Biochemist: The target is Halobacterial output domain-containing protein: MLLLPSAGDPMKVELVQQAADALFDVPDTVHEEIVALIEAVAEEPRIQVRELAAVFGDWCWLVYTVHGDVIEVLDVGCAR

The starting binder is: SAQKIFMKLMKKTYIKAQKFYDKHEDKDISKEELEEEIEEFYEEVMEELEKEAKKELKKEFKGDEEEMEEGLEFILDSAERMINVYARGLLNQ

Predicted complex (target, then binder):
Amino acid sequence: MLLLPSAGDPMKVELVQQAADALFDVPDTVHEEIVALIEAVAEEPRIQVRELAAVFGDWCWLVYTVHGDVIEVLDVGCAR
Amino acid sequence: SAQKIFMKLMKKTYIKAQKFYDKHEDKDISKEELEEEIEEFYEEVMEELEKEAKKELKKEFKGDEEEMEEGLEFILDSAERMINVYARGLLNQ
């Protein structure tokens, strides 16, 4: 699939096993916030010349990297 | 609240891990030297975090030692995972 870069177009997001496992354990109410964080990163990734960054919501965070047109989520966490 | 304590401490951990990562991202050192610096960083951050978390969680969970211990373990595990992600990022460059 050919993807054209533009402002507002979301990148493809993949979760590594560690992040997927962590996401499985979070409360349902936090899932919506995590999804919103992922979508925000996909629309405006902060990574430009470095490979790793984190983004924080009110009650959760994720750590991610960017490979080409794919965002790879490496860790997900939430407040308990 | 406990959730606010947790988020504050994780943000502090993130700031330290990101600074360490940015400092070493383009550094010309051997893998062995990088591993030593990572271990030193990890030990220092986790020791400081444990002391701070114990202090704040004791105030929050006075009278409930089991809840305090569970919160402490969760914070330390979460910080360790975050630091390990950054460490692997440096070692795989």
């Amino acid at each position: 699939m050919l993807l054209l870069p533009s402002a507002g177009d979301p990148m493809k997001v993949e979760l590594v096993q560690q992040a997927a496992d962590a996401l499985f354990d979070v409360p349902d109410t936090v899932h919506e916030e995590i999804v919103a964080l992922i979508e925000a990163v996909a629309e405006e990734p902060r990574i430009q010349v470095r490979e790793l960054a984190a983004v924080f919501g009110d009650w959760c965070w994720l750590v991610y990297t960017v490979h080409g047109d794919v965002i790879e989520v490496l860790d997900v966490g939430c407040a308990r | 609240s406990a959730q606010k304590i947790f988020m504050k401490l994780m943000k502090k951990t993130y700031i330290k891990a990101q600074k360490f990562y940015d400092k070493h991202e383009d550094k010309d050192i051997s893998k062995e030297e990088l591993e030593e610096e990572i271990e030193e960083f990890y030990e220092e951050v986790m020791e400081e975090l444990e002391k701070e978390a114990k202090k704040e969680l004791k105030k929050e969970f006075k009278g409930d030692e089991e809840e305090m211990e569970e919160g402490l373990e969760f914070i330390l595990d979460s910080a360790e995972r975050m630091i390990n992600v950054y460490a692997r990022g440096l070692l795989n460059q």

All structures and binding effects here are model predictions, and experiments might show otherwise. What does F6K/M10F do to the binder?

Structural biologist: Predicted affinity decreases sharply. In the starting design, binder F6 rests against target C78 and A79, and binder M10 against target W61, both from helix 1. The mutant cannot be placed reliably on the target. A charged lysine may suit that nonpolar contact poorly, or the rigid phenylalanine may fit less well than methionine, but this round cannot separate the two.

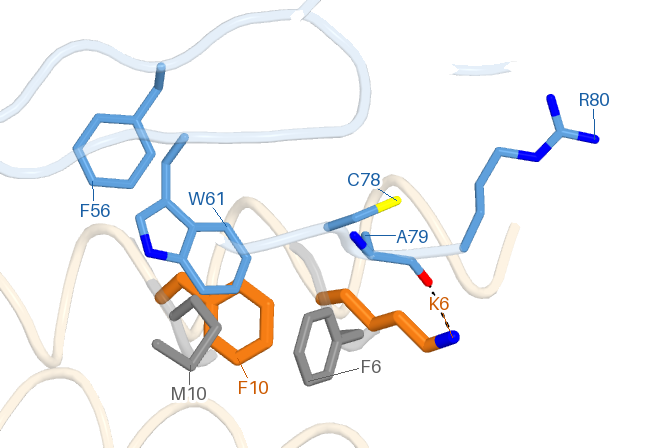
Binder F6K/M10F, with old side chains in gray, new ones in orange, and target F56, W61, C78, A79 and R80 in blue. The close-ups each come from a single predicted structure, whose polar contacts are dashed; the text goes by what most predictions agree on, which may be fewer bonds.

Biochemist: What about M10Q/R81F?

Structural biologist: It ranks far lower than the start. Binder M10 becomes polar beside target W61, while binder R81, on helix 3, gives up the group that forms a salt bridge with target D75 and a hydrogen bond to the V76 backbone. No dependable binding arrangement emerges, and either mutation could be responsible.

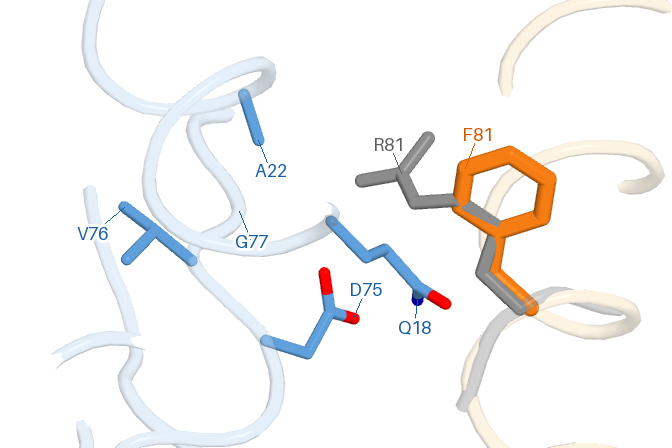
Binder R81F with target Q18, D75, V76 and G77.

Biochemist: How does M7A/K11G compare?

Structural biologist: The pair is predicted to be strongly deleterious. Binder M7 normally nestles among target F56, W59, C60, W61 and A79, and binder K11 lies against target F56. The mutant's position is uncertain, but shortening both side chains probably leaves this aromatic patch poorly covered. Glycine may also destabilize helix 1.

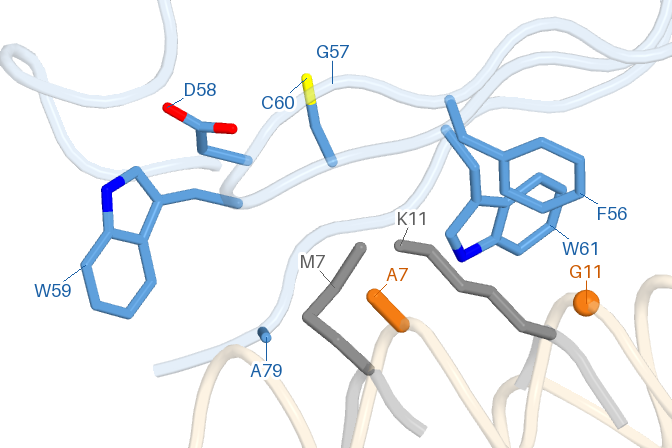
Binder M7A/K11G with target F56, W59, C60, W61 and A79.

Biochemist: And Q3W/M10F?

Structural biologist: That is expected to reduce affinity greatly. Binder Q3 sits against target W59, A79 and R80, where tryptophan may be too bulky, although there is no reliable mutant complex to inspect. M10F also appears in the first round, which casts suspicion on it without isolating its effect.

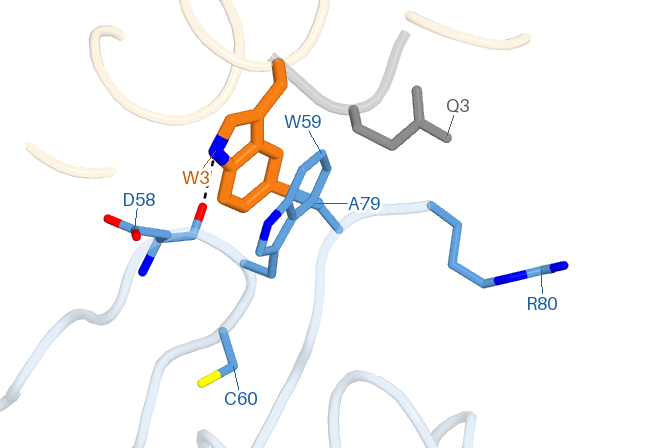
Binder Q3W with target W59, A79 and R80.

Biochemist: What happens with M10F/F74Q?

Structural biologist: The modelled interface deteriorates, so the start remains the current lead. Binder F10 keeps the contact with target W61 and also reaches F56, so a ring can be accommodated here. However, binder Q74 only grazes target R80, against which the old phenylalanine lay.

Elsewhere, binder M7 loses target F56, binder M82 loses target W61, and binder D22 loses its salt bridge to target R50. These losses may outweigh the gains, which include a hydrogen bond from binder Y21 to the target R50 backbone.

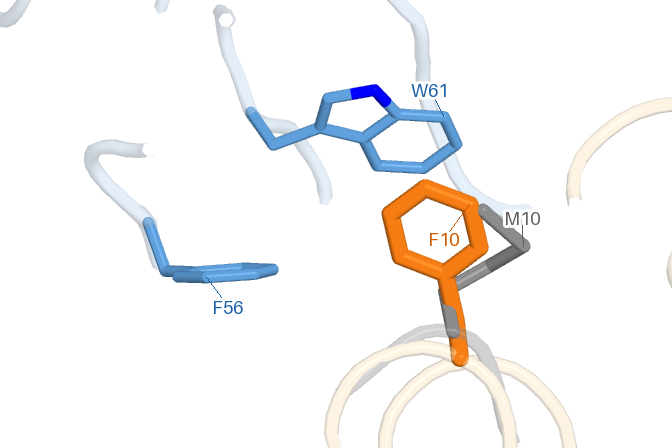
Binder M10F with target F56 and W61.

Biochemist: What does V85Y do by itself?

Structural biologist: It is predicted to be neutral and is not carried forward. Binder V85, on helix 3, touches target L74. Tyrosine extends across target V63, L74 and D75, and forms hydrogen bonds with target Q18, D75 and the L74 backbone. Binder Y14 gains a hydrogen bond to the target A54 backbone, while binder R81 loses its bond to target V76. The added contacts bring no clear benefit, perhaps because the polar groups must give up water to make them.

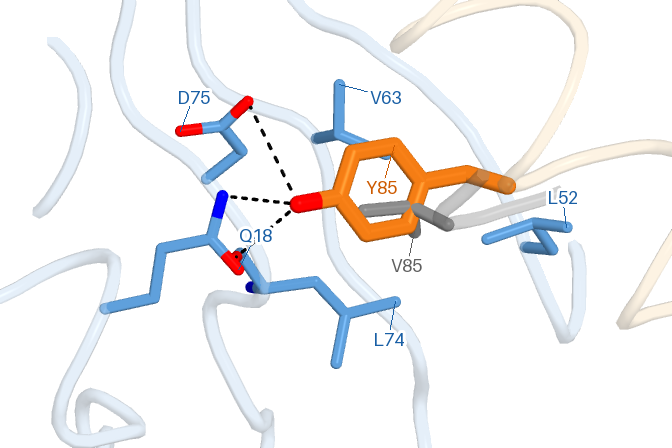
Binder V85Y with target Q18, V63, L74 and D75.

Biochemist: How does Y21I fare?

Structural biologist: Predicted affinity decreases. Binder Y21, on helix 1, leans on target L52, whereas isoleucine makes no consistent contact with the target. Binder Q18 also loses its hydrogen bond to the target L52 backbone. At the start of the helix, binder K4 loses target W59, and binder Q3 exchanges its contact with target R80 for a bond to the D58 backbone. Binder F74 picks up target A79. A shorter, branched side chain probably cannot reach L52, letting the helix shift.

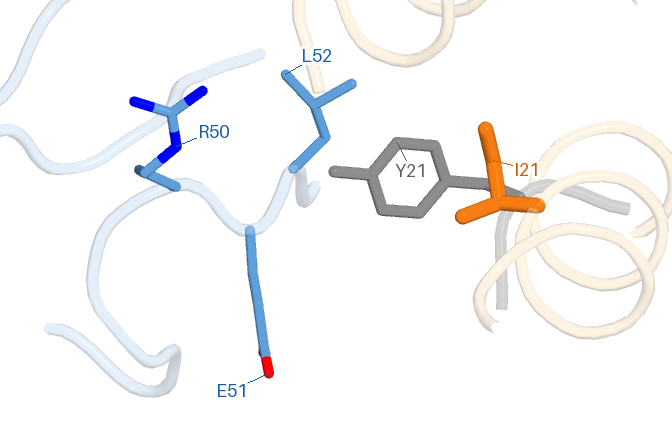
Binder Y21I with target R50, E51 and L52.

Biochemist: And K11S?

Structural biologist: This single mutation ranks far below the current lead. Binder K11 lies against target F56, and with serine there the binder has no well-defined placement. Lysine has a long hydrocarbon stretch that can cover an aromatic ring, and a positive charge that can attract the ring's face. Serine offers neither and favors helices less, so any of these differences could contribute.

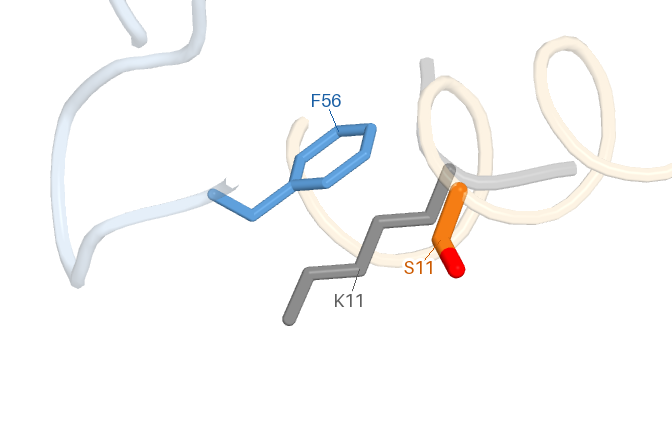
Binder K11S with target F56.

Biochemist: What is the effect of V85T?

Structural biologist: Predicted affinity is essentially unchanged, and valine stays. Binder T85 retains target L74 and adds V63, while binder M82 loses its contact with V63. Threonine has much the same shape as valine, but the larger tyrosine is neutral too, so this position seems tolerant of both size and some polarity.

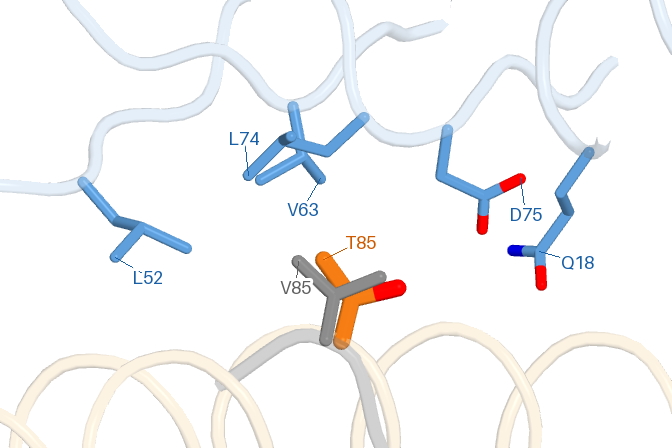
Binder V85T with target V63, L74 and D75.

Biochemist: How about M7G/V85L?

Structural biologist: A large drop in affinity is predicted, with no trustworthy bound structure. Glycine removes the binder side chain that fills the space around target W59 and W61, while leucine modestly enlarges the one beside target L74. Given the tolerance at position 85 and the earlier M7A/K11G result, M7G is the likelier cause, though it is not examined alone.

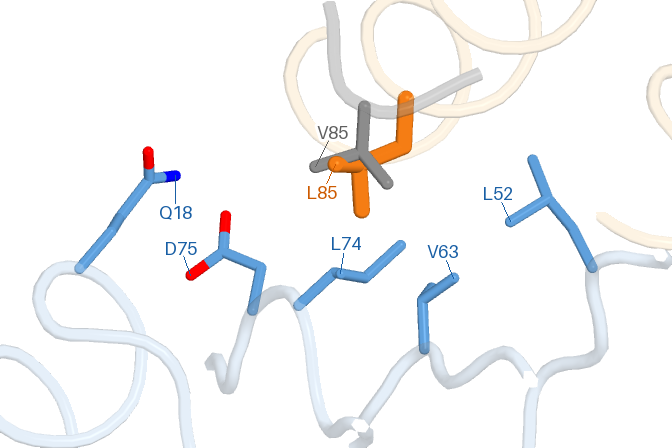
Binder V85L with target V63, L74 and D75.

Biochemist: What comes of F6Y/R81D?

Structural biologist: Predicted affinity increases, and this design becomes the current lead. Binder Y6 preserves the ring's contacts with target C78 and A79 and adds a hydrogen bond to target W61. Binder D81 loses arginine's salt bridge and backbone hydrogen bond, and puts a negative charge near the negative target D75. The salt bridge between binder D22 and target R50 also disappears. The tyrosine hydroxyl is the more plausible source of the gain, but the mutations arrive together, and both are carried forward.

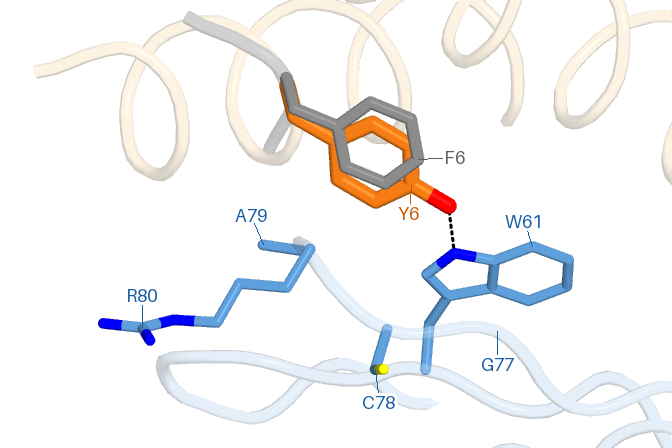
Binder F6Y with target W61, C78 and A79.

Biochemist: On that background, what does D81P/Y86K do?

Structural biologist: It is predicted to be highly deleterious. Proline removes the negative charge near target D75, but it lacks a backbone amide hydrogen and may distort helix 3. Lysine replaces binder Y86, whose ring covers the hydrophobic target residues L52 and V63, with a charged side chain. Either could do harm, and the modelled complex is too uncertain to say more.

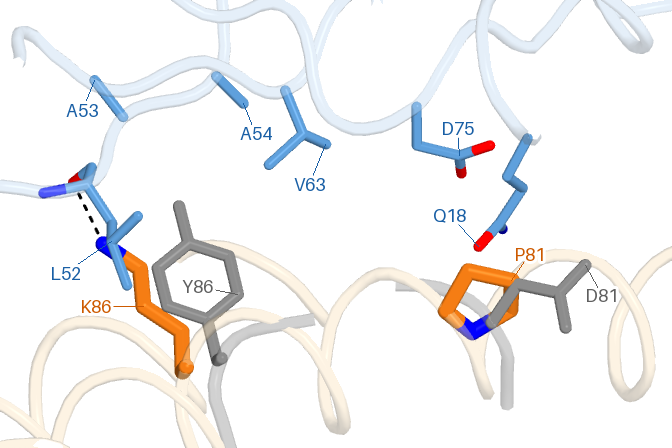
Binder D81P/Y86K with target L52, V63 and D75.

Biochemist: Where does K11I/E25Y rank?

Structural biologist: Lower than the current lead. Binder I11 still touches target F56. Binder E25, on helix 1, sits near the similarly charged target E51, and tyrosine replaces that pairing with a hydrogen bond and close contact. Binder S78 also gains contact with target W61. Those changes do not explain the decline, but binder Y6 loses its hydrogen bond to target W61, which might.

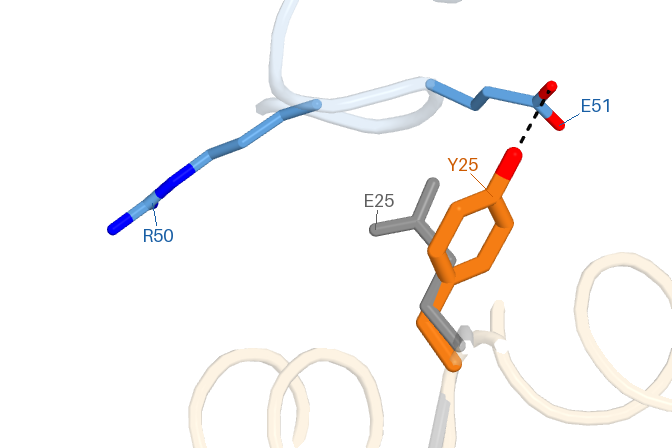
Binder E25Y with target R50 and E51.

Biochemist: What about G71Y?

Structural biologist: It is expected to enhance affinity and joins the current lead. Binder G71, on helix 3, has no lasting contact with the target, whereas tyrosine reaches the backbone of target R80 and forms a hydrogen bond. Binder M7 loses its contact with target W61, yet the net effect is favorable. The new bond may secure the end of the target chain, and replacing glycine may also steady the helix.

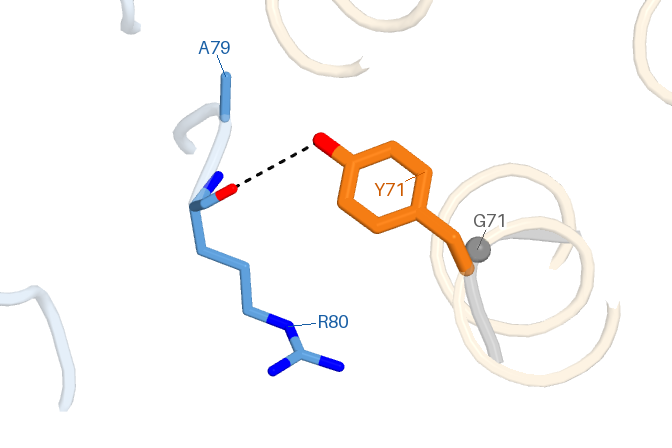
Binder G71Y with target A79 and R80.

Biochemist: And E25R/Y86L?

Structural biologist: The pair ranks about level with the current lead, so neither is kept. Binder R25 removes the like-charge pairing with target E51 and bonds to the target R50 backbone. Binder L86 touches target L52, as tyrosine does. Binder Y14 gains target A53 and V63, binder M7 regains target W61, and binder D81 is no longer close to target D75, but binder M82 and V85 both lose target V63. The gains and losses may simply cancel.

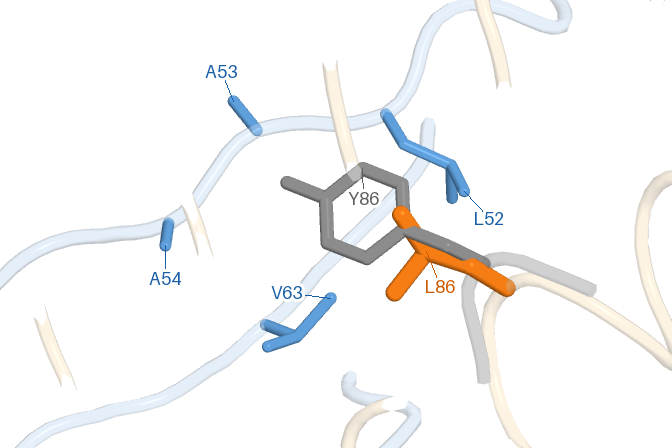
Binder Y86L with target L52, A53, A54 and V63.

Biochemist: What does Q3M do?

Structural biologist: Predicted affinity decreases steeply. Methionine touches the same target residues as binder Q3, namely W59, A79 and R80, but cannot reproduce the hydrogen bond that glutamine makes to the R80 backbone in the current lead. Binder Y6 also loses a hydrogen bond it has in that design, to the target C78 backbone. Since the two side chains are similar in size, the polar amide seems to be what matters.

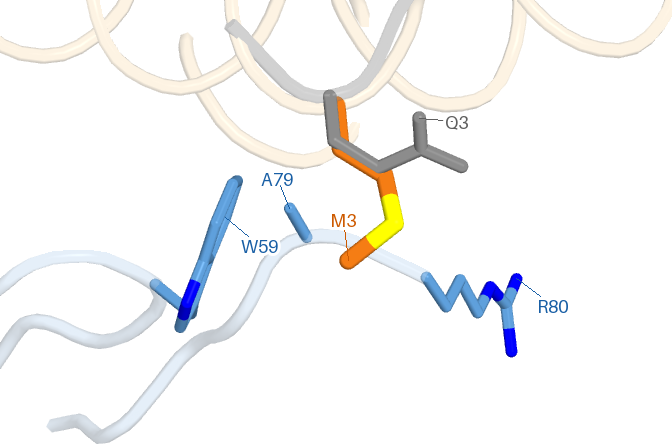
Binder Q3M with target W59, A79 and R80.

Biochemist: Which design ranks highest overall?

Structural biologist: The one carrying F6Y/G71Y/R81D, which ranks far above the start and has a confidently predicted interface: SAQKIYMKLMKKTYIKAQKFYDKHEDKDISKEELEEEIEEFYEEVMEELEKEAKKELKKEFKGDEEEMEEYLEFILDSAEDMINVYARGLLNQ

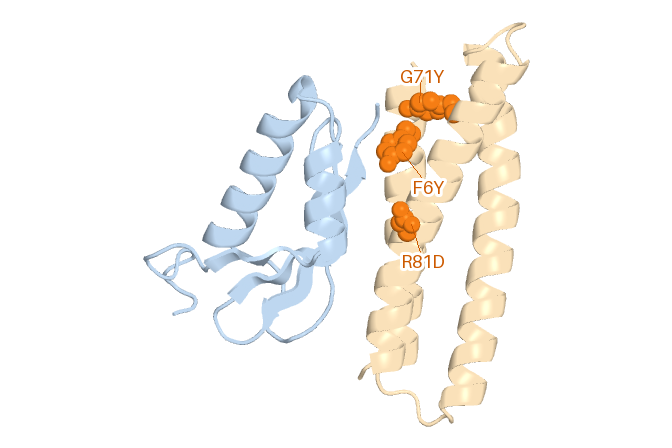
The whole final complex, with the target in pale blue, the binder in pale orange, and the side chains changed by F6Y/G71Y/R81D as orange spheres.

Biochemist: So what does this target want from a binder?

Structural biologist: The predictions favor long side chains from helix 1 covering the target's aromatic F56, W59 and W61. Binder M7, M10 and K11 serve this role, with K11 supported by a single mutation and the methionines only by paired ones. Farther along, binder Y14 covers target A54 and F56, while binder Q18 and Y21 hold target L52, where tyrosine is preferred to isoleucine at position 21.

They also favor hydrogen bonds around the end of the target chain: binder Q3 and Y71 to the target R80 backbone, and binder Y6 to target W61 and the C78 backbone. On helix 3, binder M82, V85 and Y86 supply a largely hydrophobic surface for target L52, V63 and L74. Position 85 accepts threonine or tyrosine, and 86 accepts leucine alongside E25R. The starting salt bridges appear dispensable, since the best design has neither.

The predictions argue against very small residues at binder positions 7 and 11 and against losing the amide at 3. With less certainty, as these changes come in pairs, they disfavor lysine at 6 or 86, proline at 81, and replacing M10 or F74. Extra contacts alone do not guarantee higher predicted affinity, especially when existing ones are lost elsewhere.